# Shaping a nanobody against a DUF4148 protein

The target is a DUF4148 domain-containing protein from Burkholderiales; the sequence here may be one domain of it.

Target sequence: MGVGVAHAQGVATPGVDQRQINQERRIEQGVASGQLTPREAARMQRQQNRVAAAEADAKADGRVTATERARLHAMQDRNSRRIHRQKHDRQRVR

The site consists of helical stretches and the loop between them, and the binder is a nanobody.

Starting design: QVQLQESGGGLVQAGDSLRLSCTTSGSDFSDYLMGWFRQAPGEEREFGASILSDGITYYADSVKGRFTISRDNAKNTVYLQMNSLKAEDTAVYYCAANLIRRGGRFGLRFYWGQGTQVTVSS

Predicted starting complex, target first:
């Protein structure tokens, strides 16, 4: 890793930020379309806020390590799969 | 915060039409996701229809083609036009509003009206 790249990337998390926006829009669309109940949406909101809290914790010392970035993306991967599953299962009326 | 008042419910015959209204209090109505849910006796409350701030609409399969949701942001009001009513449409109809927070912490806040009874007799 270059020093300049590590310092700039050590604080900013633009990929995580864009994924949070994308997943929040997916939850909103799920509520709007009736694919998610208010309770399911509330659970997913909590998971999204856990990522935001973890991101804030990672940024607290002015650096975000590569391990912390990977953890944030892994949390977002899990949330993305959960959103997809909940919207798909509800639509099929199980 | 946000208060919702439904009106327009009543007793009608199968095949009739009925229009529900829901007026909201508060600012920023144009930013709300608005919707109608319904609950028949002994059943869970189920999604009926919704309309986003940009006018995009969604419908449950059971009402698609018969019900139309619309909004008038100048009057802070959402409508549900219900045509070709059937006995199975008998339910308490609830207006719902979702304030979607942007920026900062993600938040969906749900507000509900008290409901209006729609009864469709054969």
């Amino acid at each position: 890793m270059g020093v300049g790249v590590a310092h700039a990337q050590g604080v900013a998390t633009p990929g995580v930020d864009q994924r949070q926006i994308n997943q929040e829009r997916r939850i909103e669309q799920g509520v709007a379309s009736g694919q998610l109940t208010p309770r399911e949406a509330a659970r997913m909101q909590r998971q999204q806020n856990r990522v935001a809290a973890a991101e804030a914790d990672a940024k607290a010392d002015g650096r975000v390590t590569a391990t912390e970035r990977a953890r944030l993306h892994a949390m977002q991967d899990r949330n993305s799969r959960r959103i997809h599953r909940q919207k798909h299962d509800r639509q099929r009326v199980r | 915060q946000v208060q919702l008042q439904e009106s327009g419910g009543g007793l009608v015959q199968a095949g009739d039409s009925l229009r529900l209204s829901c007026t909201t209090s508060g600012s920023d109505f144009s930013d709300y996701l608005m919707g109608w849910f319904r609950q028949a006796p002994g059943e869970e409350r189920e999604f009926g229809a919704s309309i986003l701030s940009d006018g995009i609409t969604y419908y449950a399969d059971s009402v698609k083609g018969r019900f139309t949701i619309s909004r008038d942001n100048a009057k802070n009001t959402v409508y549900l036009q219900m045509n070709s009513l059937k006995a199975e449409d008998t339910a308490v109809y609830y207006c719902a509003a979702n304030l979607i927070r942007r920026g900062g912490r993600f938040g969906l806040r749900f507000y509900w009206g008290q409901g209006t009874q729609v009864t469709v007799s054969s």

Numbering runs sequentially along each chain, without an antibody scheme. At the start, the nanobody's CDR1 and CDR2 loops and its framework gather around target V31 to G34, while CDR3 spreads over target residues from E24 to Q45. Nothing here comes from experiment: structures and binding effects alike are computed predictions.

Each candidate mutates the working design, meaning the best nanobody so far.

## CDR3 along the helices

Problem: Binder R105 has no lasting contact with the target, while F110 rests on target V31 and P38. What does R105Y/F110Y do?

Solution: It comes out ahead in the prediction and becomes the working design. Y105 lies against target N49, A52 and A53, and Y110 keeps the old contacts. Binder R102 also gains a salt bridge to target E28. A ring covering small alanines is a plausible gain, though neither mutation is tested alone.

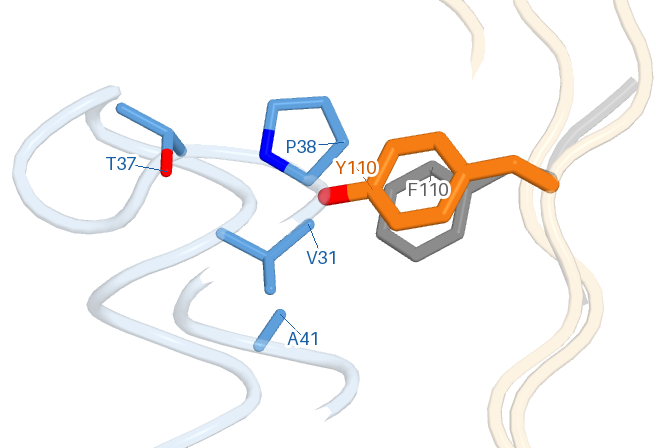
F110Y beside target V31, T37, P38 and A41, with the old side chain gray, the new one orange and target residues blue. These views use one predicted model apiece and draw its polar contacts as dashes; a bond that most other predictions lack is treated as absent in the text.

Problem: Binder R102 pairs with target E28 but sits near the like charge of target R25. How does the neutral R102Q fare?

Solution: The modelled interaction gets much weaker, so R102 stays. Q102 finds no stable partner, binder Y105 leaves target A52 and A53, and binder F106 loses its backbone hydrogen bond to target N49. A link to E28 seems to steady the wider loop.

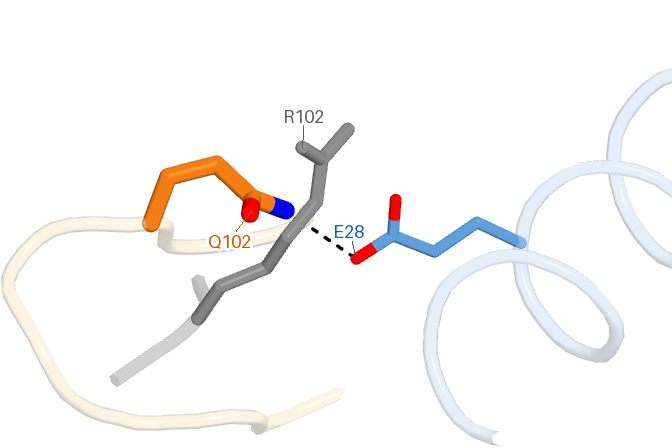
R102Q near target E28, with the old binder laid onto the new pose.

Problem: Binder G104 only grazes target A52. Does G104P matter?

Solution: It is computed to be favorable and is kept. Proline grazes A52 just as lightly, so contacts do not explain the gain. Its restricted backbone may hold CDR3 in a suitable shape.

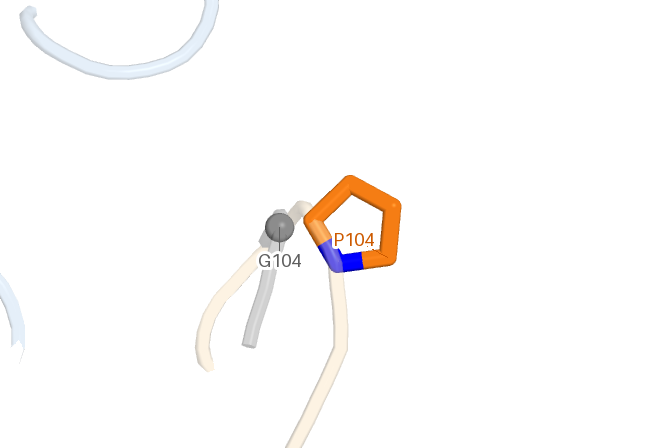
G104P, with no target residue close enough to draw.

Problem: Binder I100 leans on target E28, and G107 brushes target Q45. What follows from I100F/G107V?

Solution: The modelled interaction gets stronger, and both mutations carry forward. F100 reaches target V31 as well as E28, while V107 still only brushes Q45. The ring's extra hydrophobic contact may be responsible, but valine could also stiffen the loop.

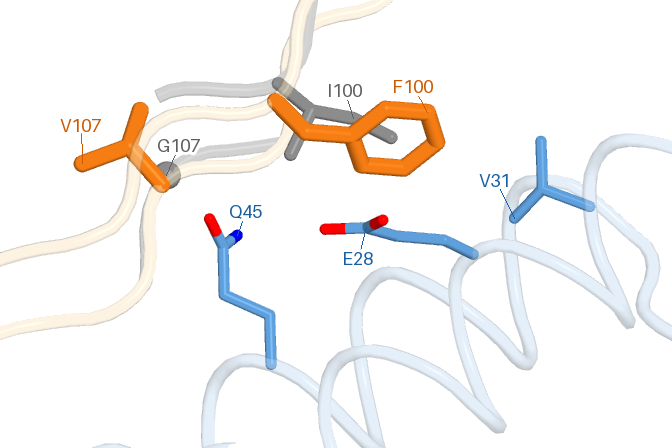
I100F/G107V with target E28, V31 and Q45.

## CDR2 and CDR3 around the target's loop and helices

Problem: Binder S53, in CDR2, makes no regular target contact. What happens with S53T?

Solution: The prediction is essentially unchanged, and the working design keeps serine. Threonine makes no regular contact either, so its added methyl group probably has nothing to cover.

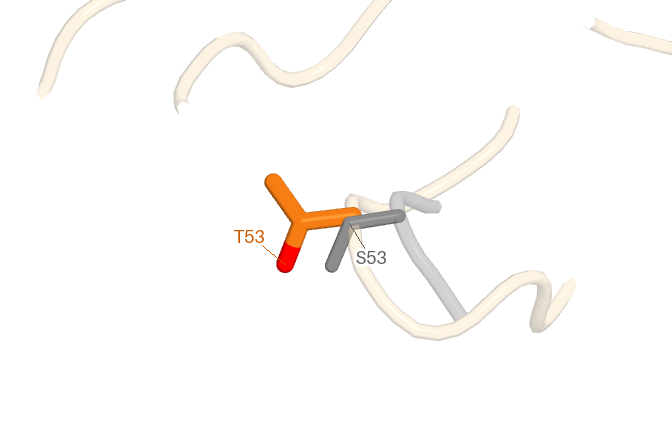
S53T, with no target residue within drawing range.

Problem: Binder Y58 covers target A32 and S33, and Y110 sits against target P38. Where does Y58G/Y110P land?

Solution: Far behind in the prediction, and it is dropped. Both positions lose their contacts and the pose shifts. Binder L108 gains target V31, but binder L33, F37 and F47 lose target A32, P38 and G34, respectively. One or both rings probably help seat the nanobody.

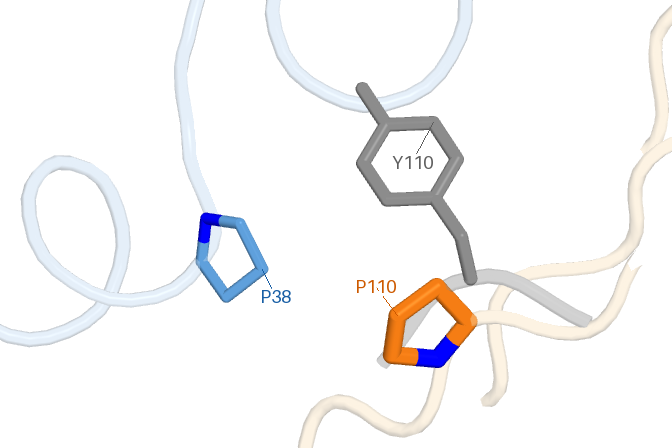
Y110P near target P38, with the old binder laid onto the new pose.

Problem: Binder N98 skims target V31, while Y105 covers target N49, A52 and A53. What is the net effect of N98I/Y105R?

Solution: The candidate is computed to be about level and is not adopted. I98 settles against V31 and binder F106 adds target Q48, while R105 hardly reaches N49. A hydrophobic gain at one position may offset a loss at the other.

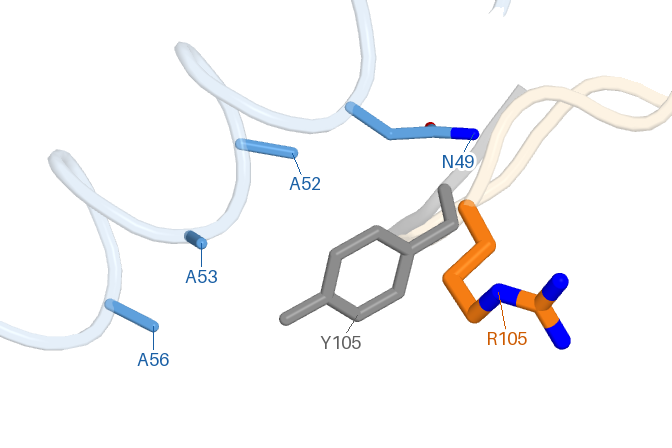
Y105R with target N49, A52, A53 and A56.

Problem: With binder Y105 on that same patch and Y110 on target P38, what does Y105G/Y110F bring?

Solution: The modelled interaction gets weaker, so both tyrosines remain. F110 contacts target V31 and P38, but G105 keeps only a glancing touch on target N49, and binder R102 loses its salt bridge. Uncovering the alanines is the likelier cost, although the pair leaves this unproven.

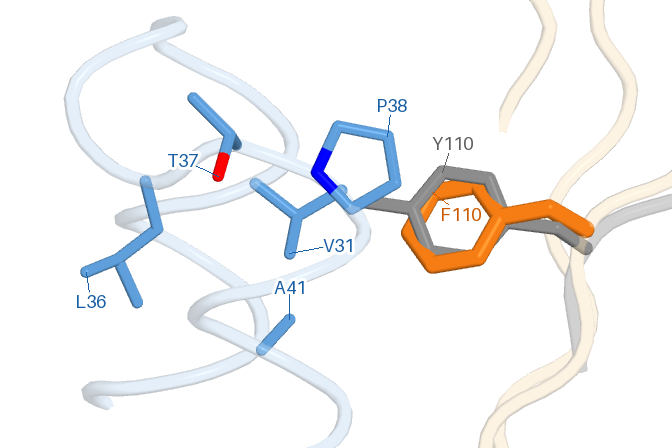
Y110F among target V31, L36, T37, P38 and A41.

Problem: Binder S50 hydrogen-bonds to the backbone of target A32. Binder F106 nestles against target E24, I27 and Q45, with a backbone hydrogen bond to target N49. What about S50D/F106P?

Solution: It is computed to be strongly unfavorable and is discarded. No reliable pose emerges, so any reason is conjecture. Aspartate brings a charge to a backbone contact, while proline removes both an aromatic ring and a backbone NH.

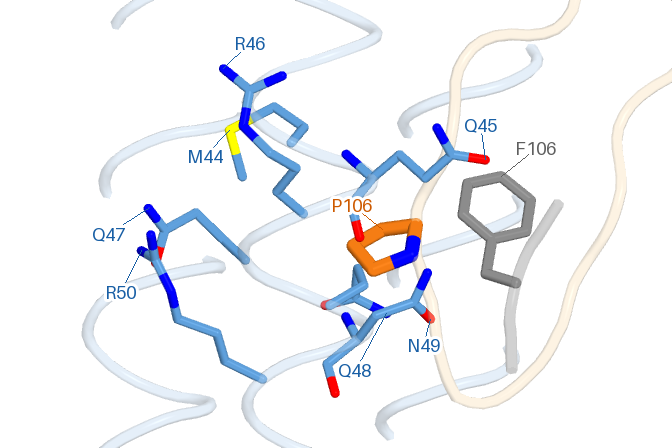
F106P beside target M44 through R50, with the variant laid onto the earlier design's pose.

Problem: Binder F100 lies on target E28 and V31, and F106 on target E24, I27 and Q45. How does the more polar F100T/F106N compare?

Solution: It falls far behind in the prediction, and both phenylalanines stay. The nanobody cannot be placed with confidence. Small polar side chains presumably cannot replace the broad packing of one or both rings.

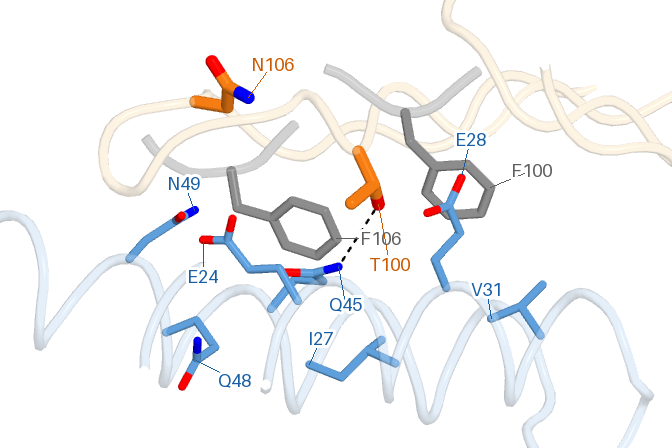
F100T/F106N with target E24, I27, E28, V31, Q45, Q48 and N49.

Problem: Binder F106 touches target I27 between E24 and Q45, and binder L108 makes a backbone hydrogen bond to Q45. What comes of enlarging both with F106Y/L108W?

Solution: The pair is computed to be unfavorable and is set aside. Y106 hydrogen-bonds to target E28 but leaves I27. W108 spreads over target E28, V31, A41 and Q45, while binder F100 loses V31. The new contacts may come at the expense of better hydrophobic ones.

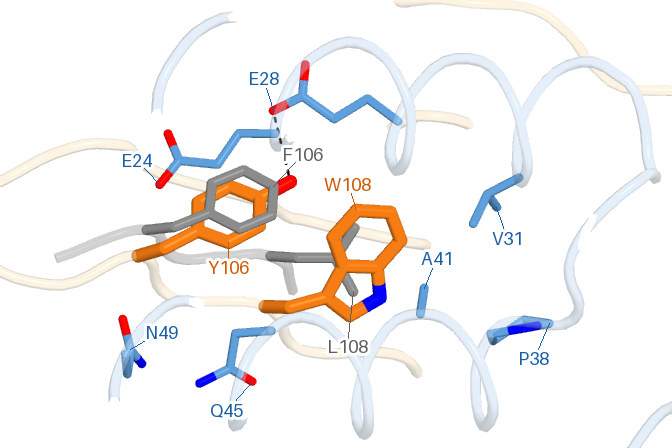
F106Y/L108W with target E24, E28, V31, P38, A41, Q45 and N49.

Problem: Binder S50 bonds to the backbone of target A32, and F106 meets target E24, I27 and Q45. What does S50D/F106Y give?

Solution: The modelled interaction gets much weaker, and the working design stands. There is no trustworthy pose to inspect. Both candidates carrying S50D end this way, which casts suspicion on the aspartate, but both also alter F106.

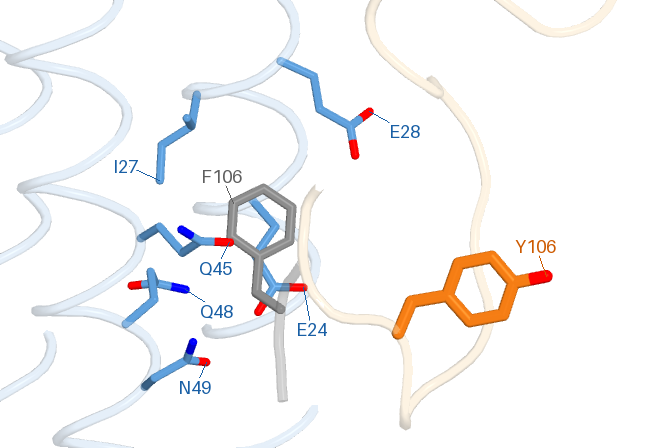
F106Y near target E24, I27, E28, Q45, Q48 and N49, with the variant laid onto the earlier design's pose.

## The glutamate patch and the rest of CDR3

Problem: Binder R102 forms a salt bridge with target E28 near target R25, and F106 holds its place on target E24, I27 and Q45. How does R102D/F106Y, with its reversed charge, fare?

Solution: It comes out far behind in the prediction and is not kept. D102 has no consistent partner, and Y106 moves to target Q20 and E24, away from I27 and Q45. The target's glutamates probably repel aspartate, and the displaced ring may add to the cost.

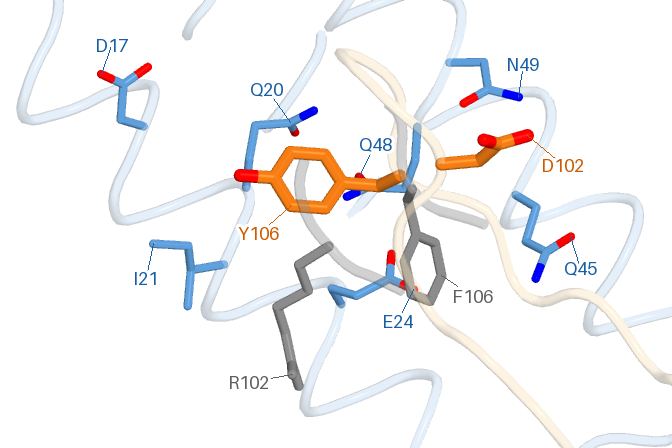
R102D/F106Y with target D17, Q20, I21, E24, Q45, Q48 and N49.

Problem: Binder L52 only just reaches target A32, and R102 still pairs with target E28 beside R25. What does L52Y/R102H do?

Solution: The modelled interaction gets stronger, making this the working design. Y52 rests on A32, and H102 lies against target E24 while hydrogen-bonding to both E24 and E28. Binder L33 loses target V31. Histidine may hold the glutamates without arginine's repulsion from R25, though Y52 could share the credit.

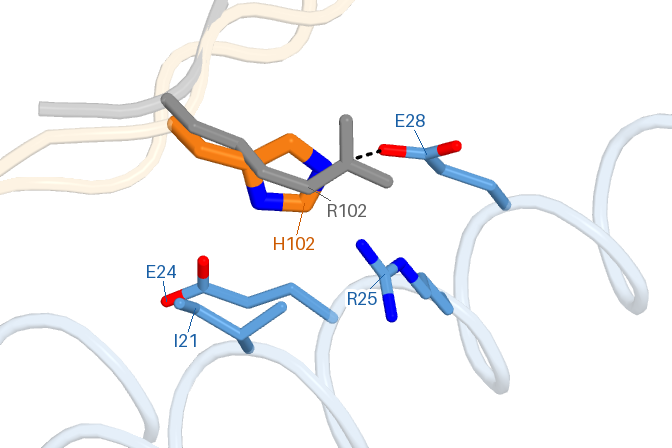
R102H with target I21, E24, R25 and E28.

Problem: Binder P104 and V107 lightly touch target A52 and Q45, respectively. What changes with P104R/V107N?

Solution: The candidate is computed to be unfavorable and is left behind. R104 grazes target A52 and A56, and N107 grazes Q45, so contacts say little. Losing proline's stiffness would fit the earlier result for G104P.

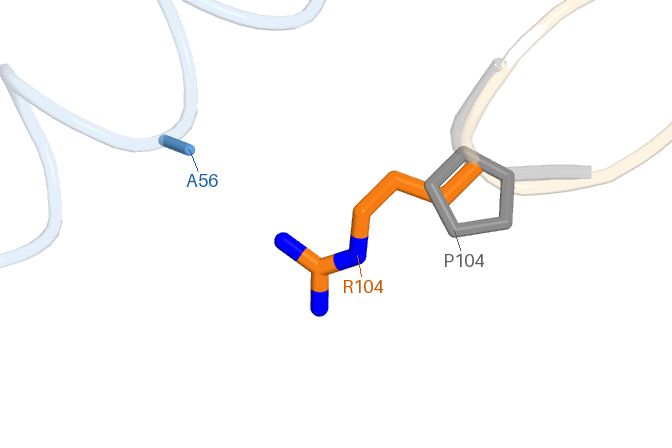
P104R near target A56.

Problem: Binder F100 covers target E28 and V31, while H102 bonds to target E24 and E28. Where does F100R/H102W come out?

Solution: Far behind in the prediction, so neither mutation is kept. R100 forms salt bridges with both glutamates but gives up V31, W102 makes no lasting contact, and binder L108 loses target A41. Charge pairing apparently cannot make up for the lost packing and hydrogen bonds.

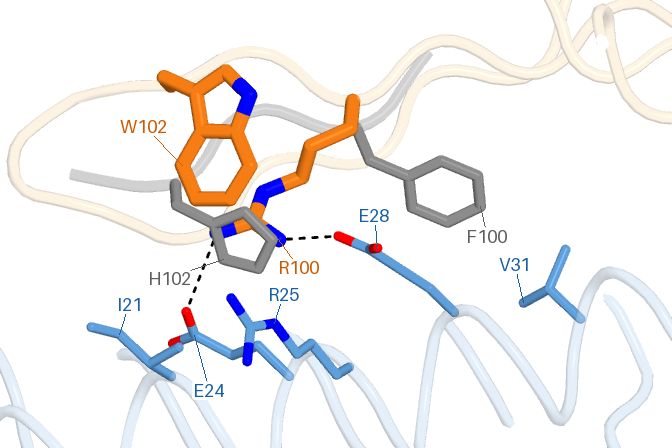
F100R/H102W with target I21, E24, R25, E28 and V31.

Problem: Binder H102 engages target E24 and E28, and Y105 covers target N49, A52 and A53. What if H102R/Y105R restores the starting arginines?

Solution: The modelled interaction gets weaker, leaving the working design in place. R102 pairs with E24 but again lies near target R25, and R105 merely brushes N49. Charge repulsion and the uncovered alanines could each contribute.

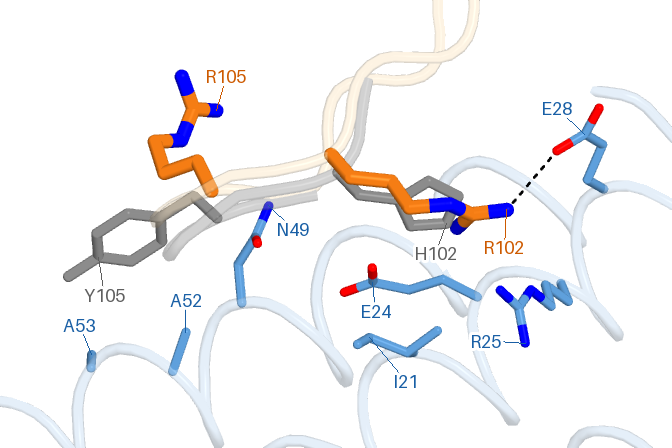
H102R/Y105R with target I21, E24, R25, E28, N49, A52 and A53.

Problem: Binder V107 skims target Q45, and Y110 lies across target V31 and P38. What results from V107H/Y110S?

Solution: It is computed to be strongly unfavorable and is rejected. No dependable pose is found. Loss of the ring at 110 is a reasonable suspect, as in Y58G/Y110P, but neither candidate isolates it.

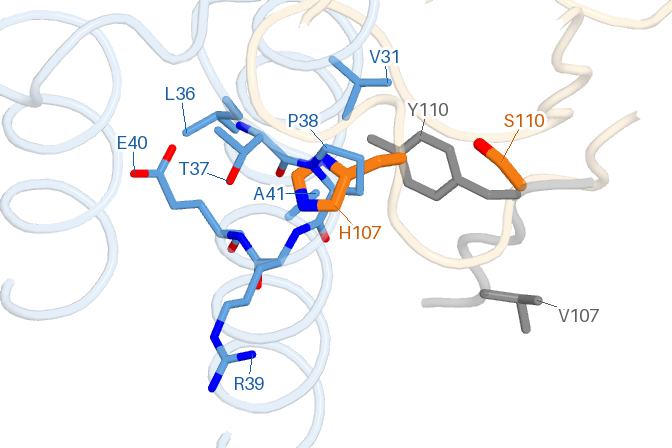
V107H/Y110S near target V31 and L36 through A41, with the variant laid onto the earlier design's pose.

## The whole interface

The best design is the one reached with L52Y/R102H. It carries L52Y/I100F/R102H/G104P/R105Y/G107V/F110Y and comes out far ahead of the start in the prediction, with a confidently modelled interface.

Final design: QVQLQESGGGLVQAGDSLRLSCTTSGSDFSDYLMGWFRQAPGEEREFGASIYSDGITYYADSVKGRFTISRDNAKNTVYLQMNSLKAEDTAVYYCAANLFRHGPYFVLRYYWGQGTQVTVSS

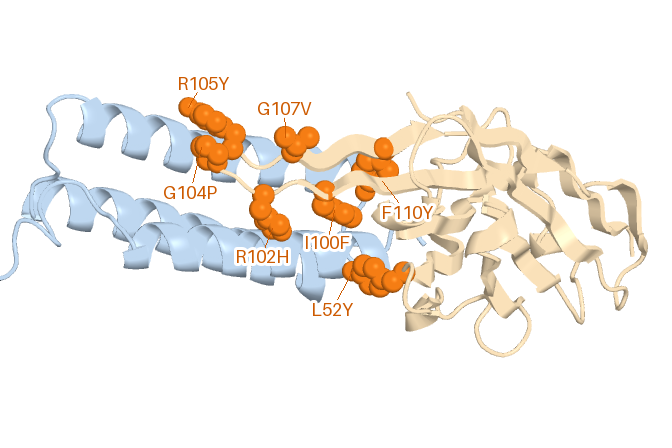
The final complex, with the target pale blue, the binder pale orange and side chains that differ from the start as orange spheres.

Along the helices, the predictions favor aromatic side chains on small nonpolar patches: binder F100 on target V31 and the adjoining E28, F106 on target I27 between E24 and Q45, Y105 on target A52 and A53, and Y110 on target V31 and P38. Around target A32, the favored design uses binder Y52 and Y58 for packing and a small, neutral S50 for the backbone hydrogen bond. Framework residues of the binder complete the seat, with F47 on target A32 to G34, and F37 and W112 on target P38.

At binder position 102, the predictions favor a side chain that bonds to target E28, ideally also to E24, without setting a positive charge beside target R25. Histidine fits that description best here. At binder position 104 they favor proline, probably for loop shape.

They disfavor replacing the interface rings with small residues or proline, putting aspartate at 50, using glutamine, aspartate or tryptophan at 102, and enlarging 106 and 108 together. Of these preferences, only those for proline at 104 and against glutamine at 102 rest on single mutations; the others are inferred from pairs and from the modelled contacts.